Engineer: What is the target, and where is the site?

Analyst: It is a peptidoglycan recognition protein family member from Paenibacillus, possibly a single domain. The site is a largely hydrophobic surface of helices and neighbouring loops. All structures and binding effects here come from a prediction model, not from experiments.

Engineer: The target sequence is MQRYINKRHKVRPGTRLTSGNPVFLVAHDTGNPGASADNHYTYFNGLVDRSASAQTFIDDKKILEIIPTGTGPDPAEKAWHVLYNVTTDNDRFSDDANDIALGVELCFGDKINTLEAYKRFVWYLAYCCNKWGINPRTHIPSHKQLDPARKRDVDQALATIGRR

The starting design, a 72-residue minibinder, is MDFIDIDDDDLSEEELDELEELYDFALFTRFNPNTLFIAGIDSDGVFVAEMFRAKKKETIDKLYDRLKRRLR

Changes are always in the binder, and each mutant is compared with the parent sequence, the best so far. What does F37Q/A39V do?

Analyst: On the binder's third strand, F37 lies against target V122, L125, A126, P136 and I140, while A39 touches V122 and makes a backbone hydrogen bond to Y118. Predicted binding is greatly reduced, with no reliable placement for the binder. Polar glutamine probably suits this greasy patch poorly, though valine may share the blame.

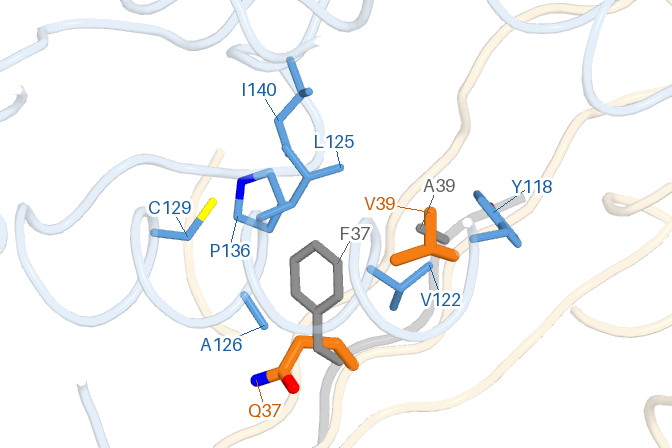
F37Q/A39V laid onto the earlier pose near Y118, V122 and L125, with old side chains gray, new ones orange and target residues blue. The close-ups each come from a single predicted structure, whose polar contacts are dashed; some don't hold up in repeat predictions, and the text doesn't count them.

Engineer: What about F25I, on the second strand?

Analyst: F25 rests against target Y118, I161 and G162. Predicted binding is essentially unchanged, so the parent sequence stays. Isoleucine touches target R163 instead, suggesting that the ring is dispensable here.

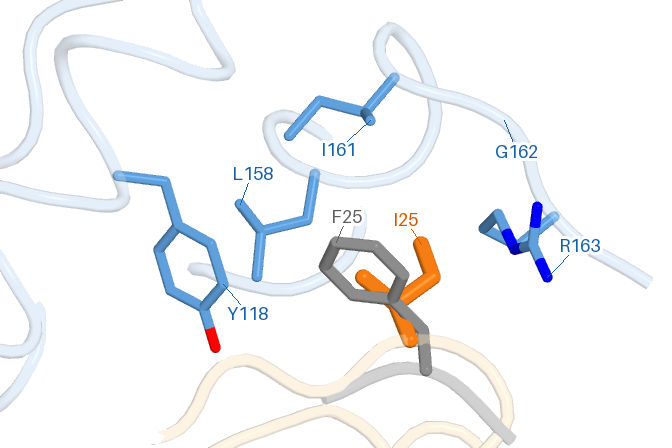
F25I with target Y118, I161, G162 and R163.

Engineer: And F47T, on the fourth strand?

Analyst: F47 reaches target A27, F121, L125 and I140. The mutant is predicted to bind far more weakly, and the model cannot settle on a complex. Threonine is probably too short and polar to fill this hydrophobic pocket.

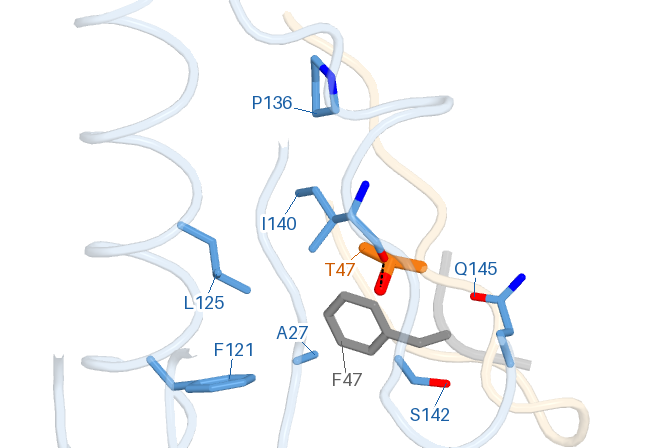
F47T with target A27, F121, L125 and I140.

Engineer: How does D2H/T29F fare?

Analyst: D2, in a loop, grazes target N135, and second-strand T29 meets V122. Predicted binding is about the same, and neither change is kept. Histidine rests on N135 and phenylalanine spreads across target M1, V122, W123 and A126, but binder L27 loses L115. More contact need not mean a better prediction.

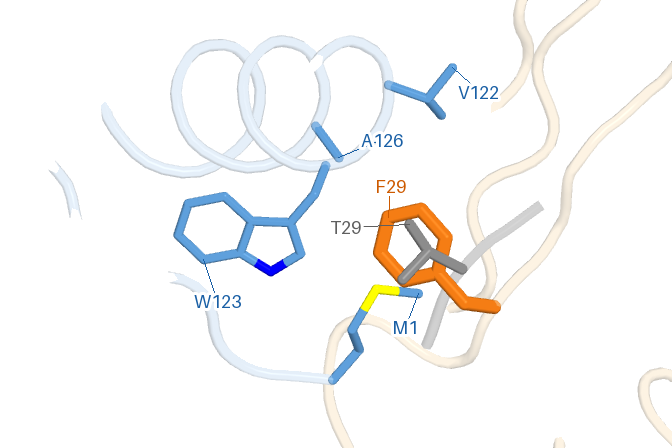
T29F with target M1, V122, W123 and A126.

Engineer: What happens with L27Q?

Analyst: Binder L27, on the second strand, touches target L115, Y118 and K119. Predicted binding is greatly improved, and this becomes the parent sequence. Glutamine contacts Y118, K119 and V122, while binder D24 gains a salt bridge to R163 and F25 a backbone hydrogen bond to Y118. A polar tip may suit this spot beside a lysine, letting the strand settle differently.

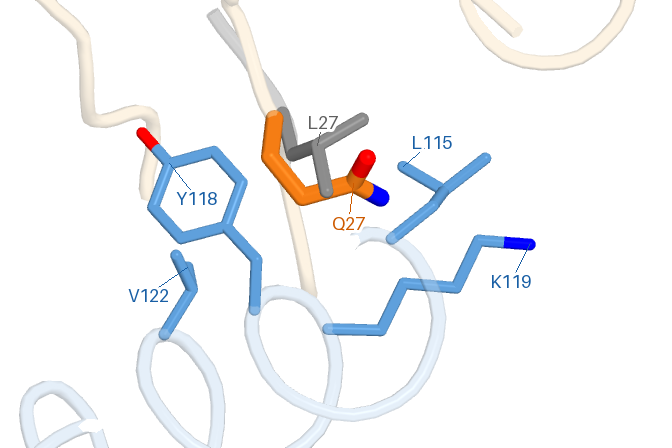
L27Q with target L115, Y118, K119 and V122.

Engineer: What does E50P do?

Analyst: E50, on the fourth strand, forms a salt bridge with target R137. The mutant is much less likely to bind, by the model. Proline only brushes R137, and binder A39 loses its hydrogen bond to Y118. Proline both removes the charge and disfavors strand structure, and either could be responsible.

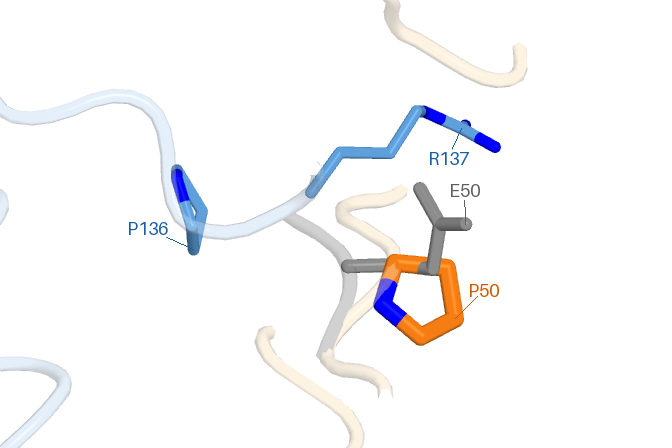
E50P with target P136 and R137.

Engineer: And T29R?

Analyst: T29 now touches target V122 and W123. Predicted binding is much weaker, although arginine keeps both contacts and hydrogen-bonds to the backbone of K119. Since phenylalanine was tolerated earlier, size alone seems an unlikely cause; positive charge near K119 may be the trouble.

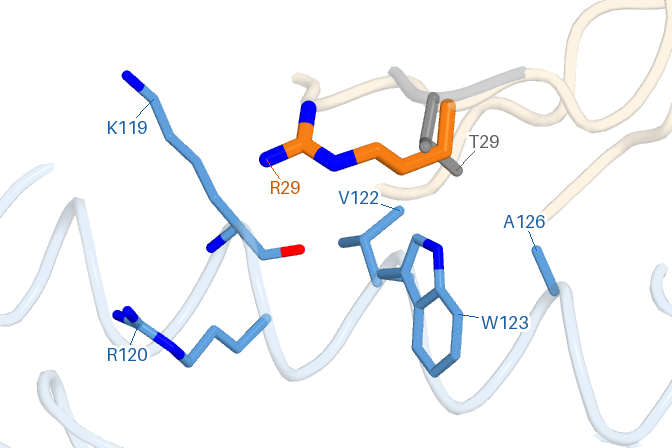
T29R with target K119, R120, V122 and W123.

Engineer: How about F3Q/R30F?

Analyst: F3, in a loop, skims target R137, and second-strand R30 pairs backbone to backbone with target M1. This is a poorer predicted binder. The pairing survives, but glutamine has no lasting target contact, binder M1 loses P136, and D2 loses a hydrogen bond to N135. The binder's N-terminal loop may be unsettled, through either change.

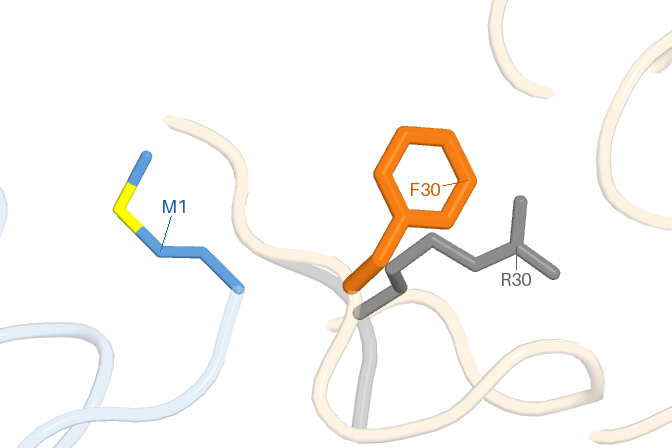
R30F with target M1.

Engineer: What about R66K, in the second helix?

Analyst: R66 makes no persistent contact with the target. Predicted binding is effectively unchanged, and the parent sequence stands. Lysine also stays clear and preserves the charge. The bridge from binder D24 to target R163 disappears at no evident cost.

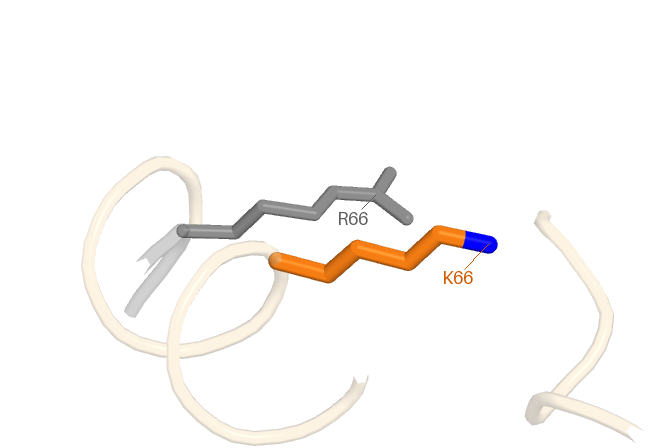
R66K, with no target residue close enough to draw.

Engineer: How does A49L turn out?

Analyst: A49, on the fourth strand, sits against target P136. With leucine, the binder is predicted to bind much more weakly. The new residue reaches L125, A126 and I140 too, and forms a backbone hydrogen bond with R137, but binder F37 loses V122 and T29 loses W123. Leucine probably crowds the patch that F37 already fills.

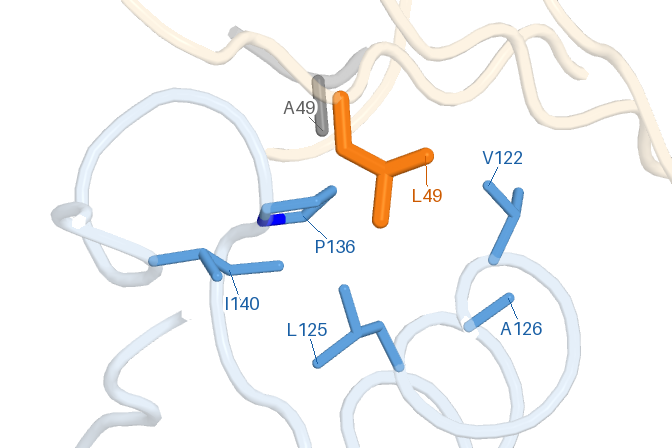
A49L with target L125, A126, P136 and I140.

Engineer: And A39Y?

Analyst: A39 touches target V122 and hydrogen-bonds through its backbone to Y118. Predicted binding is sharply reduced. Tyrosine keeps V122 but loses the hydrogen bond, and binder F47 loses target A27. Space looks tight here, which would also fit the earlier mutant carrying valine.

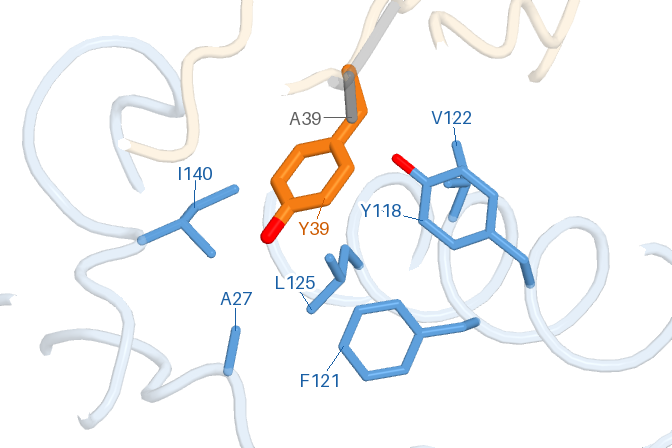
A39Y with target A27, Y118, F121 and V122.

Engineer: What comes of F37N/M51W?

Analyst: F37 covers the target patch around L125, while fourth-strand M51 only grazes C129 and P136. The result is a far poorer predicted binder, with no dependable docking position. As with glutamine, a polar residue at 37 probably leaves the patch unfilled, but tryptophan's share cannot be separated.

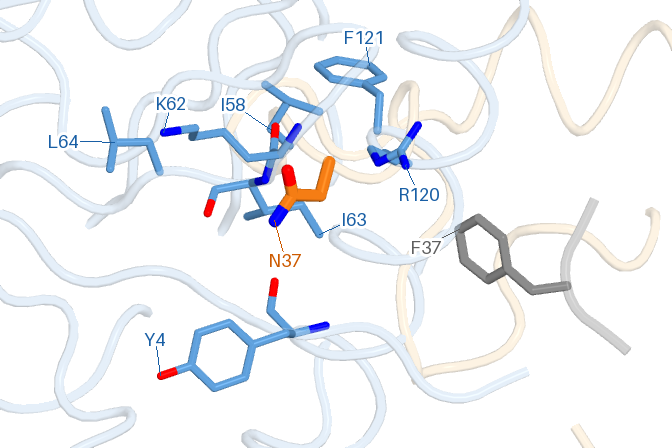
F37N laid onto the earlier pose, with target Y4, I58, R120 and F121.

Engineer: What does F31L/V46N do?

Analyst: Second-strand F31 contacts target W123, Y127 and N130, and fourth-strand V46 touches Q145. Predicted binding is stronger, making this the parent sequence. Leucine adds A126, asparagine keeps Q145, and binder F47 regains F121 and I140, though A39 loses its bond to Y118. Leucine may fit the helix more closely, or asparagine may suit its polar neighbour; neither is tested alone.

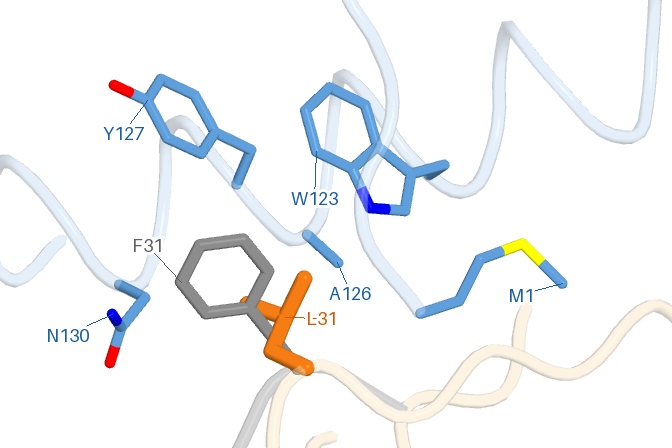
F31L with target W123, A126, Y127 and N130.

Engineer: And M1L/T29L?

Analyst: Binder M1, in the N-terminal loop, lies along target C129, N130, G133, I134 and P136, and T29 meets V122 and W123. The model finds this mutant far less likely to bind. L1 makes only glancing contact, L29 keeps just W123, and binder R30 loses its backbone pairing with target M1. Branched leucine may fit worse than flexible methionine, but either change could be the cause.

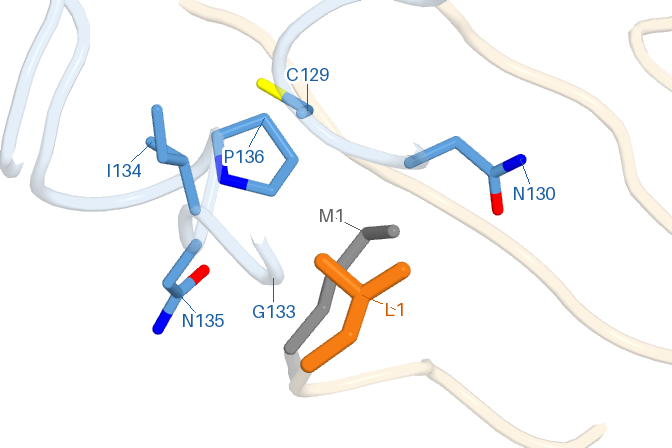
M1L with target C129, N130, G133, I134 and P136.

Engineer: How does F25L/F47E fare?

Analyst: F25 touches target L158 and A159, with a backbone hydrogen bond to Y118. F47 fills the pocket of target A27, F121, L125, I140 and V154, its backbone bonding to Q145. Predicted binding is far weaker, and no trustworthy complex emerges. Burying glutamate is the likelier culprit, given the earlier results with F25I and F47T.

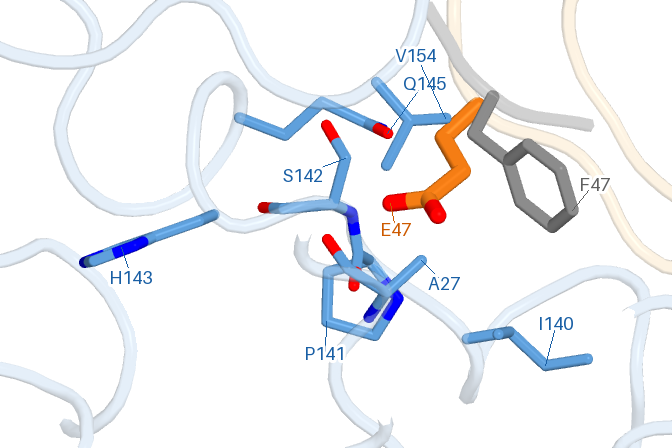
F47E laid onto the earlier pose, with target A27, I140, Q145 and V154.

Engineer: What about F37W?

Analyst: F37 currently contacts target V122, L125, A126 and P136. Predicted binding is strongly reduced. Tryptophan leaves V122 and L125 for C129 and N130, and binder M1 loses P136. Taken with the polar replacements, this suggests the patch needs a hydrophobic group of about phenylalanine's size.

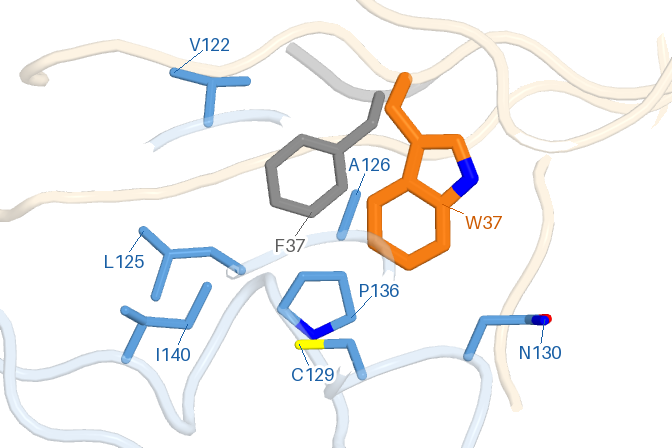
F37W with target V122, L125, C129 and N130.

Engineer: And L71F?

Analyst: L71, in the binder's C-terminal loop, has no sustained target contact. The mutant is predicted to bind more tightly and becomes the parent sequence. Phenylalanine stays off the target too. Elsewhere, binder F25 gains Y118, Q27 gains L115 and F37 gains I140, while the N-terminal loop loses contacts. Any effect seems indirect, and the contacts do not explain it.

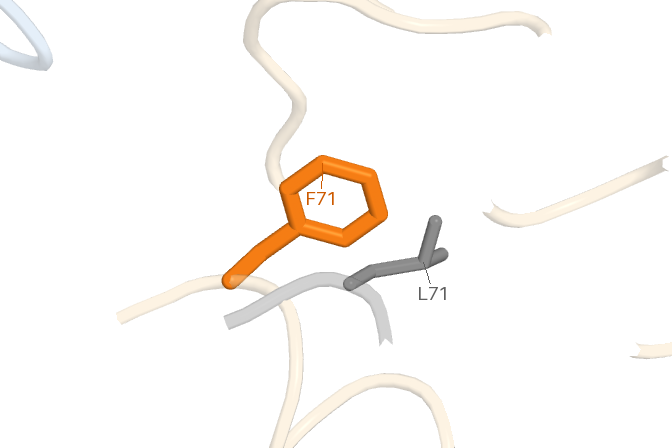
L71F with the old binder laid onto the new pose and no target residue close enough to draw.

Engineer: Which design is best overall?

Analyst: The one carrying L27Q/F31L/V46N/L71F. Its predicted binding is far stronger than the starting design's, and the model is confident in its interface. Its sequence is MDFIDIDDDDLSEEELDELEELYDFAQFTRLNPNTLFIAGIDSDGNFVAEMFRAKKKETIDKLYDRLKRRFR

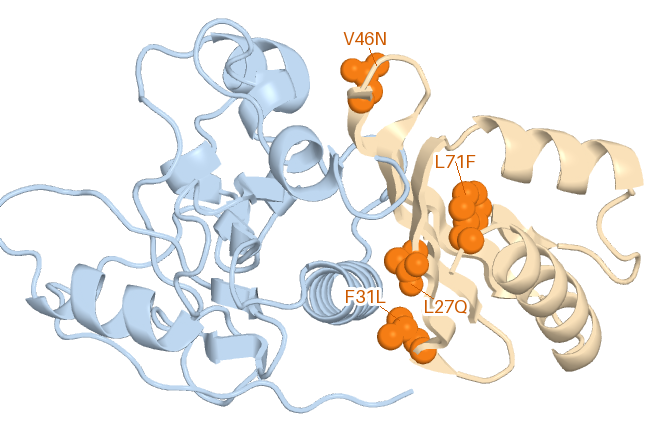
The final complex, with the target pale blue, the binder pale orange and side chains that differ from the start as orange spheres.

Engineer: What does this target want from a binder?

Analyst: The predictions favor two phenylalanine anchors: binder F37 over target V122, L125 and P136, and F47 in the pocket around F121 and I140. Beside them, they favor small alanines at binder 39 and 49. Around that core, they favor glutamine at 27 near target K119 and glutamate at 50 facing R137. L31 and N46 help as a pair, and F71 helps for unclear reasons. Binder M1 and T29 are safest retained, while 25 tolerates isoleucine.

The predictions disfavor polar or charged anchors, tryptophan at 37, bulk at 39 or 49, arginine at 29 and proline at 50.